The target is a DUF4325 domain-containing protein from Gammaproteobacteria.

Target sequence: MITRLVASLMKTLKIGSEFSKVPRGRYRTDGTASGERFREDFLRKRLSLLSAGEKLQIVIDDDVEGYGSSFLVEGFAGMVKYGYMHANELLSKIEIKIY

Starting nanobody sequence: QVQLVESGGGVVQTGDSLMLSCTVSGHGASTYPMGWFRQTPRKQREFVAAISGDGRTAIYGNSVKGRFTVSRDNAKNMVYLRMNSLKPEDTAVYFCAVPLFFLPGGVPEELVGYWGQGTQVTVSS

All structures and binding outcomes here are computed rather than measured, and may be mistaken.

## Step 1: G113V

G113V replaces a glycine in the binder's CDR3 loop (numbered sequentially along each chain) that only grazes target Ala87. The variant is predicted to bind more tightly than the starting design and becomes the running best. Val113 rests against Ala87, and nearby contacts rearrange. The gain plausibly comes from covering a small nonpolar patch that glycine leaves open.

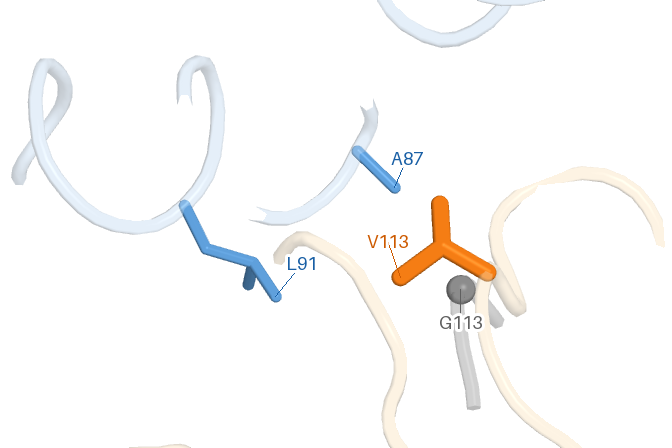
G113V beside target Ala87 and Leu91, with the old residue in gray, the new one in orange and the target's residues in blue. Only one of the repeated predictions is pictured each time, with dashes for its possible hydrogen bonds; the description keeps to bonds found in a majority of the models.

## Step 2: P99I and V113I

P99I and V113I alter CDR3, where Pro99 lightly brushes target Leu91 and Val113 meets target Ala87. The pair scores far below the running best. The model cannot place this binder reliably, so no new contacts can be assigned. Losing proline's rigidity or crowding position 113 could each be responsible.

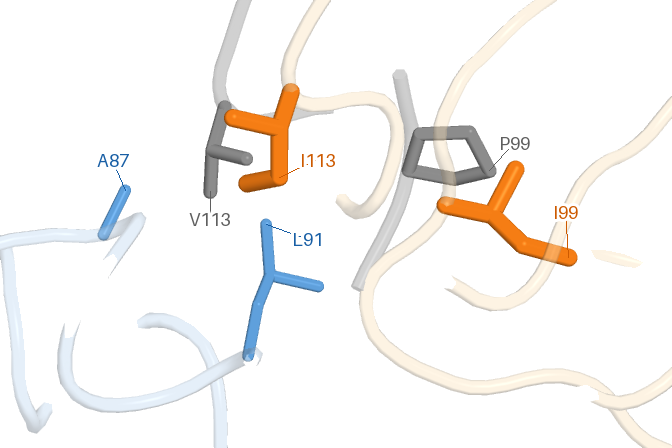
P99I and V113I with target Ala87 and Leu91.

## Step 3: L111R

L111R puts a positive charge in place of a CDR3 leucine that touches target Leu72. Predicted binding is much weaker. Arg111 lies against target Val73 and Ala77, the binder shifts, and its Leu100 and Phe101 lose target Phe76 and Ile96, respectively. This nonpolar helix face probably offers little compensation for burying a charge.

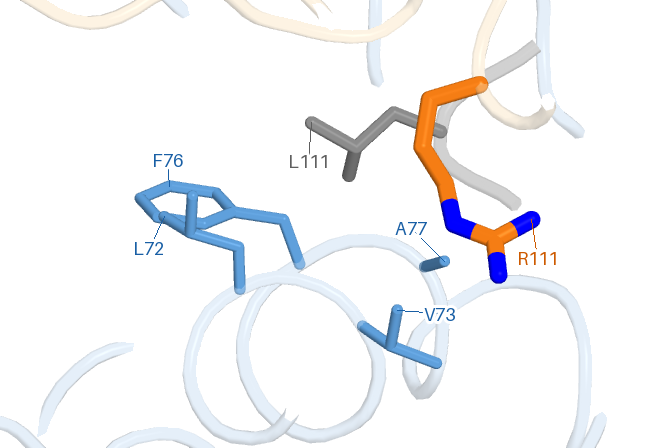
L111R with target Leu72, Val73, Phe76 and Ala77.

## Step 4: E110D

E110D shortens an acidic CDR3 side chain that leans on target Val73. The variant scores about level with the running best and is not kept. Asp110 still reaches Val73, which suggests that this contact does not need glutamate's extra length.

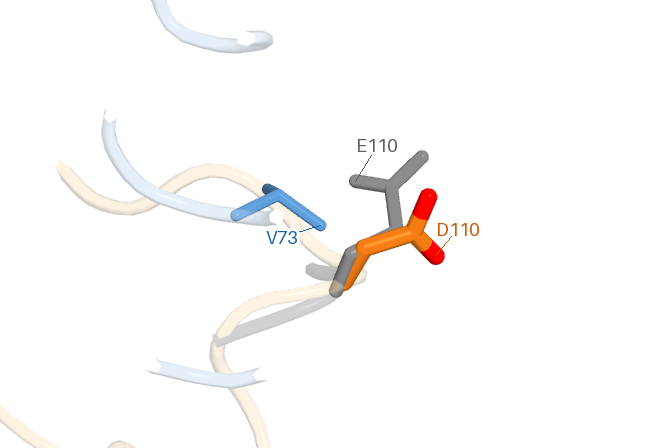
E110D next to target Val73.

## Step 5: Y32R

Y32R replaces a CDR1 tyrosine lying against target Leu91. By the model, the variant is far less likely to bind. Arg32 hardly reaches Leu91, and binder Val98 loses its contact with the same residue. A broad aromatic ring seems to cover this leucine better than a flexible, charged chain does.

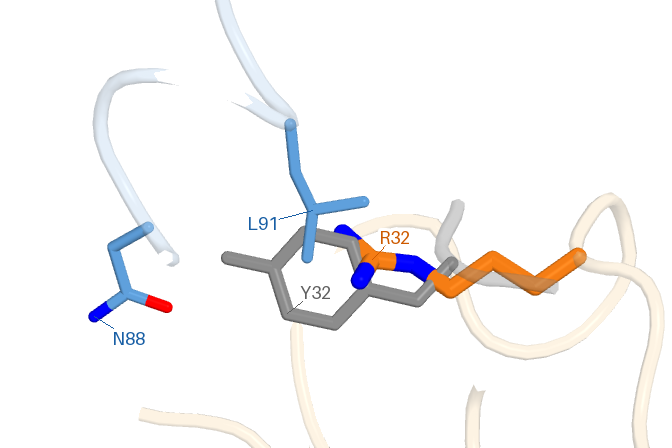
Y32R with target Asn88 and Leu91.

## Step 6: L111K

L111K exchanges the binder leucine beside target Leu72 for lysine. The design scores far below the running best. No dependable binding arrangement emerges, so contacts cannot explain the result, although it fits the inference from arginine that this site disfavors a positive charge.

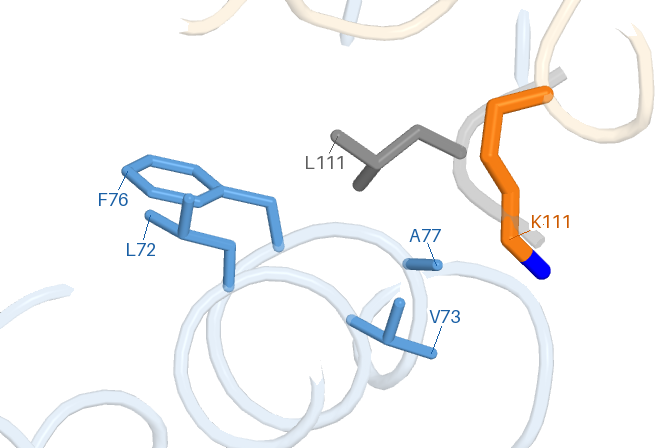
L111K with target Leu72, Val73, Phe76 and Ala77.

## Step 7: L100I

L100I changes the branching of a CDR3 leucine nestled among target Phe76, Ala77, Leu90 and Leu91. The variant is predicted to bind more weakly. Ile100 keeps these contacts except the one with Leu91. Because the two side chains match in size and are both nonpolar, shape is the likely cause.

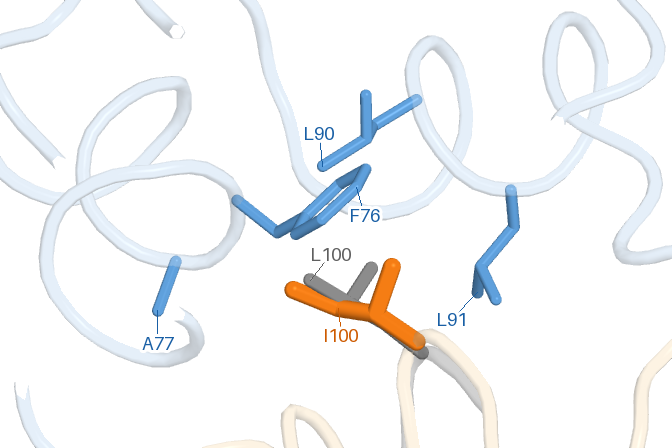
L100I among target Phe76, Ala77, Leu90 and Leu91.

## Step 8: L111P

L111P introduces proline where the binder's leucine meets target Leu72. The model finds binding much less likely and settles on no trustworthy placement. Proline is uncharged, so its short reach or its constraint on the loop backbone is a possible explanation.

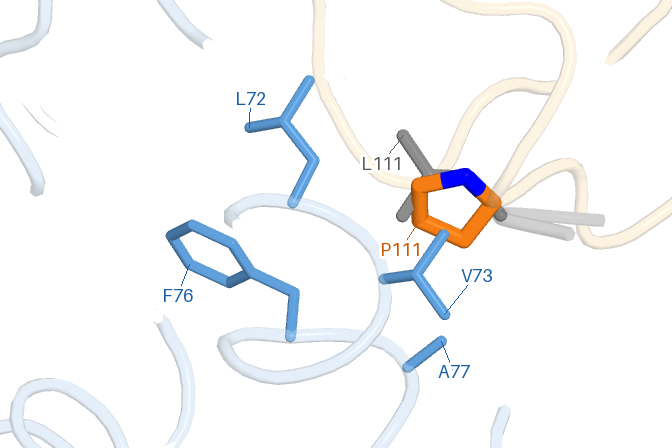
L111P with target Leu72, Val73, Phe76 and Ala77.

## Step 9: L103F

L103F enlarges a CDR3 residue that contacts target Ile60. The variant scores below the running best, which still carries only G113V. Phe103 leaves Ile60 for target Tyr67, Leu72 and Phe76, while binder Leu100 loses Phe76 and binder Tyr114 loses target Ala87. The ring may displace its neighbors at a cost that the added contacts do not repay.

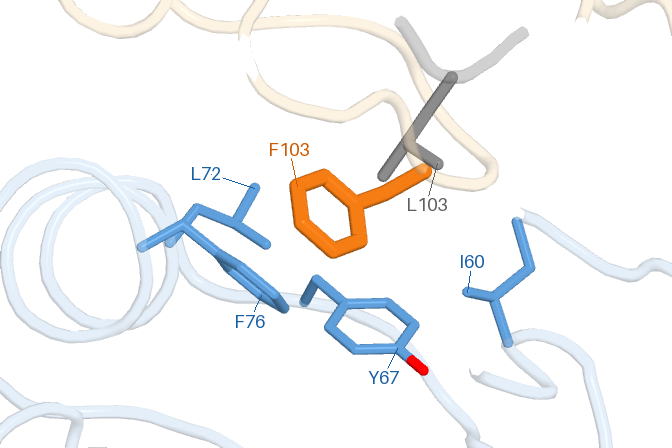
L103F with target Ile60, Tyr67, Leu72 and Phe76.

## Step 10: D54S and P108L

D54S changes a CDR2 aspartate with no stable target contact, and P108L changes a CDR3 proline touching target Ser69. The design is predicted to bind more tightly, and both substitutions join the running best. Leu108 retains Ser69 and adds target Leu72, while Ser54 has no lasting partner at this stage. Extra nonpolar contact may help, as may removing a negative charge that lay near target Glu95 in the starting design. The two effects cannot be separated.

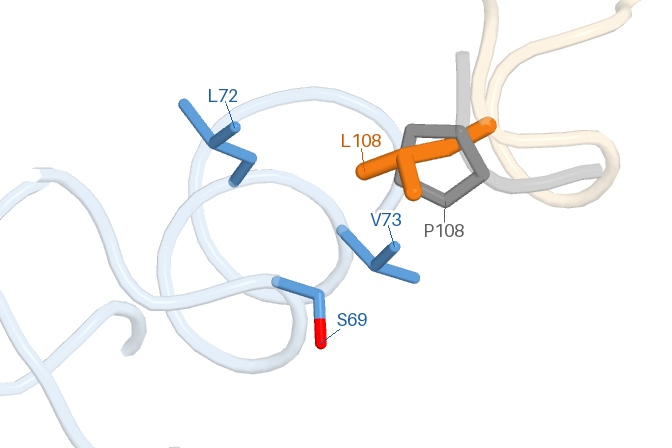
P108L with target Ser69, Leu72 and Val73.

## Step 11: L103V

L103V shortens the CDR3 leucine that contacts target Ile60. The variant scores far above the running best and replaces it. Val103 sits against target Tyr67 and Leu72. In CDR1, Thr31 gains a backbone hydrogen bond to target Lys55, and Tyr32 gains contact with target Asn88 and Ser92, although binder Leu100 and Phe101 give up some packing. Phenylalanine also reached Tyr67 and Leu72, so the benefit probably comes from valine's compactness letting the wider interface settle.

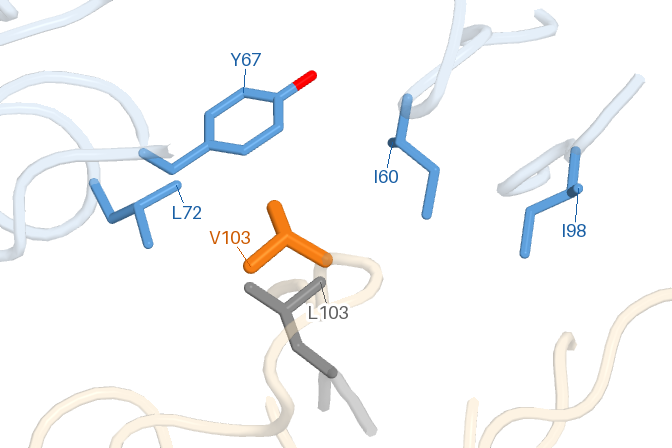
L103V with target Ile60, Tyr67, Leu72 and Ile98.

## Step 12: P33W and F101N

P33W replaces a CDR1 proline on target Leu91, and F101N replaces a CDR3 ring surrounded by target Ile58, Ile60, Phe76, Ile94 and Ile96. Binding is predicted to be far weaker. Trp33 hydrogen-bonds to the Ile96 backbone and touches target Ile98, but Asn101 retains only Phe76 and Ile96. A small polar residue probably fills this hydrophobic pocket poorly, though the bulky tryptophan may also disturb CDR1, whose neighboring residues lose contacts.

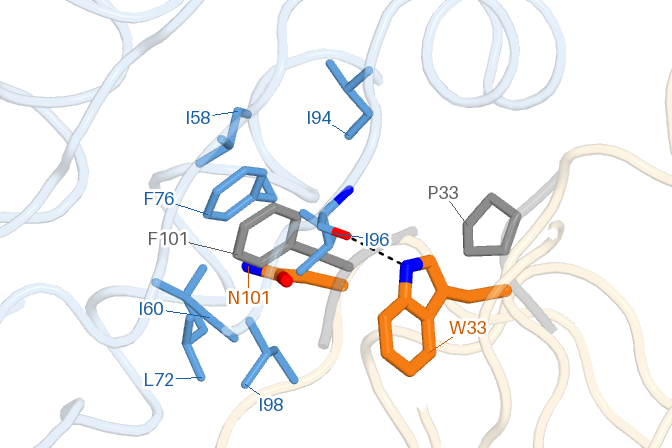
P33W and F101N with target Ile58, Ile60, Phe76, Ile94, Ile96 and Ile98.

## Step 13: G53I and T57W

G53I and T57W add bulk to CDR2, where Gly53 skims target Glu95 and Thr57 touches target Lys97 and Ile98 while hydrogen-bonding to the backbone of target Ile96. By the model, this design is much less likely to bind. Ile53 presses against Glu95, Trp57 keeps only Ile98, and the CDR1 contacts gained in step 11 disappear. Either larger residue could prevent a close approach to the target strand.

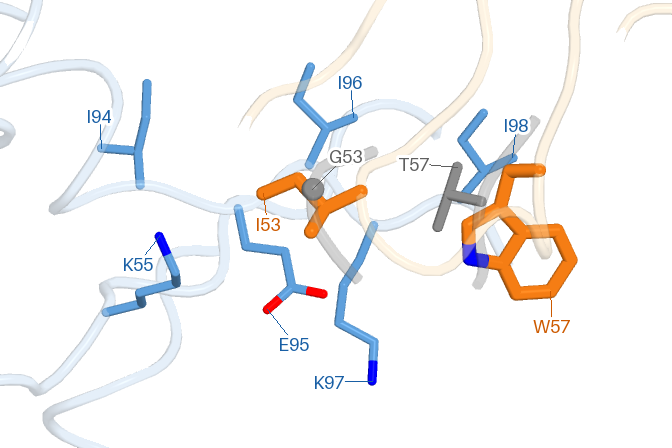
G53I and T57W with target Lys55 and Ile94 through Ile98.

## Step 14: F102V and P104D

F102V and P104D alter CDR3, where Phe102 contacts target Ile60 and Ile96, and Pro104 contacts target Ile60, Asp61 and Tyr67. The pair scores far below the running best. Neither new residue holds a stable target contact, and the binder moves. Lost aromatic surface, a looser loop and repulsion from Asp61 are all plausible contributors.

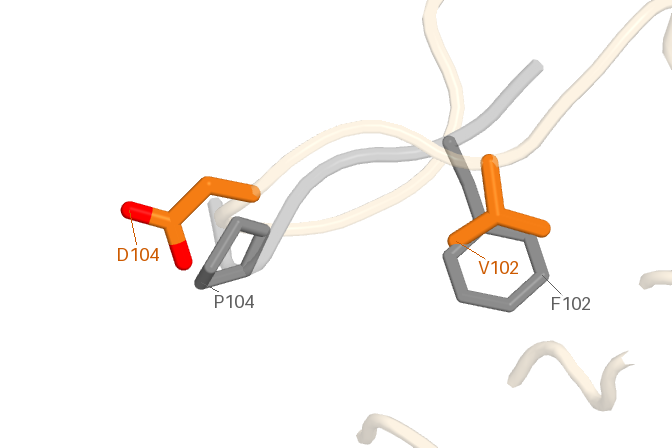
F102V and P104D, with the old binder overlaid on the new pose and no target residue near enough to draw.

## Step 15: L111I

L111I modifies the binder leucine that now spans target Leu72, Val73 and Ala77. Predicted binding is essentially unchanged, and the running best keeps leucine. Ile111 touches only Val73. Taken with the arginine, lysine and proline results, this suggests that a sizable aliphatic side chain matters more here than its exact contacts.

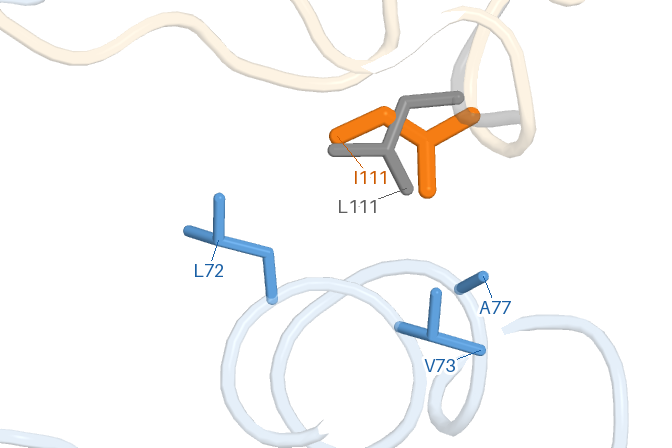
L111I with target Leu72, Val73 and Ala77.

## Step 16: Y32R

Y32R recurs, now replacing a binder tyrosine that touches target Asn88, Leu91 and Ser92 and hydrogen-bonds to the Asn88 backbone. The variant is predicted to bind much more weakly. Arg32 retains only Leu91, and binder Thr31 and Ser52 lose their hydrogen bonds to target Lys55 and Glu95. Tyrosine appears to help position both CDR1 and CDR2.

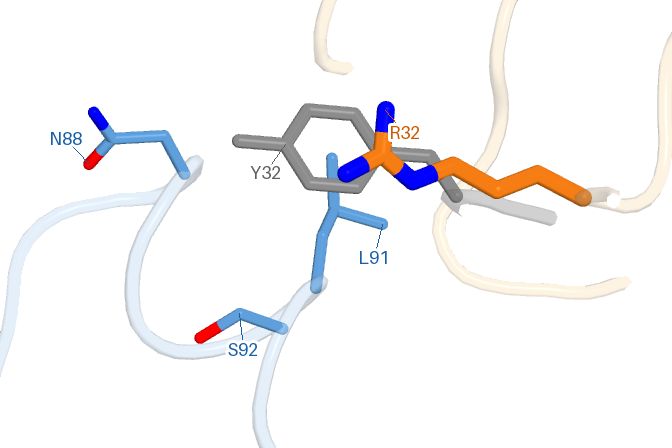
Y32R with target Asn88, Leu91 and Ser92.

## Step 17: Y32G and G53K

Y32G removes the same ring from target Asn88, Leu91 and Ser92, while G53K replaces the CDR2 glycine at the edge of target Glu95. The design scores far below the running best. Gly32 makes no persistent contact, Lys53 lies near the like-charged target Lys55, and the binder changes position. Lost packing and charge repulsion may both contribute.

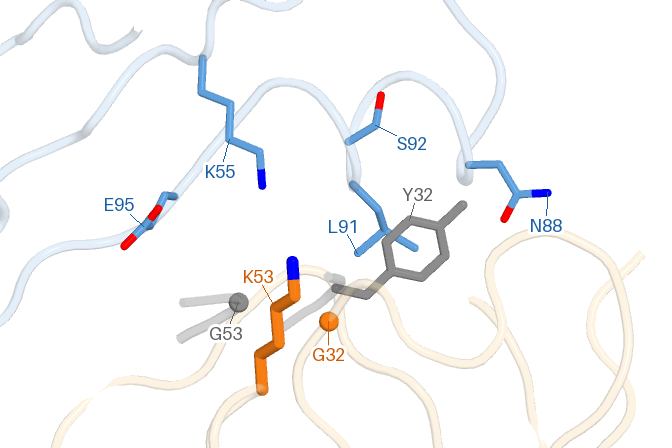
Y32G and G53K with target Lys55, Asn88, Leu91, Ser92 and Glu95.

## The final design and what the predictions favor

The best design overall comes from step 11 and carries D54S, L103V, P108L and G113V. It is predicted to bind far more tightly than the starting nanobody, with a confidently modelled interface.

Final sequence: QVQLVESGGGVVQTGDSLMLSCTVSGHGASTYPMGWFRQTPRKQREFVAAISGSGRTAIYGNSVKGRFTVSRDNAKNMVYLRMNSLKPEDTAVYFCAVPLFFVPGGVLEELVVYWGQGTQVTVSS

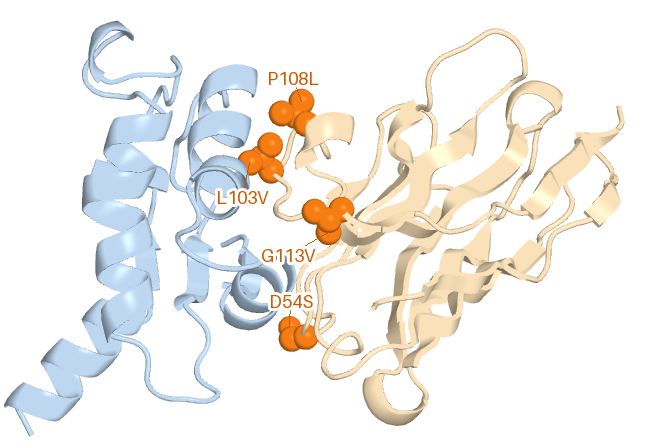
The final complex, with the target in pale blue, the binder in pale orange and the substituted side chains as orange spheres.

The predictions favor a nonpolar CDR3 closely fitted to the target's hydrophobic surface. Binder Phe101 and Phe102 lay aromatic rings against target Ile60 and Ile96, with binder Pro104 alongside, although these positions were changed only in pairs. Against the target's helices and Tyr67, the binder does best with leucine at 100, compact valine at 103, and leucine or isoleucine at 111. Binder Leu108 and Val113 come from favorable steps, though Val113 has no steady contact in the final model, and position 110 accepts either acidic residue.

Around this core, the model favors binder Tyr32 against target Asn88, Leu91 and Ser92. It also favors small CDR2 residues, with Ser52 and Ser54 hydrogen-bonding to target Glu95 and Thr57 to the backbone of target Ile96.

The binder substitutions to avoid, by these predictions, are arginine at 32, a positive charge or proline at 111, isoleucine at 100 and phenylalanine at 103. The paired steps also caution against adding bulk to CDR2 or removing the rings and the prolines at 99 and 104 from CDR3.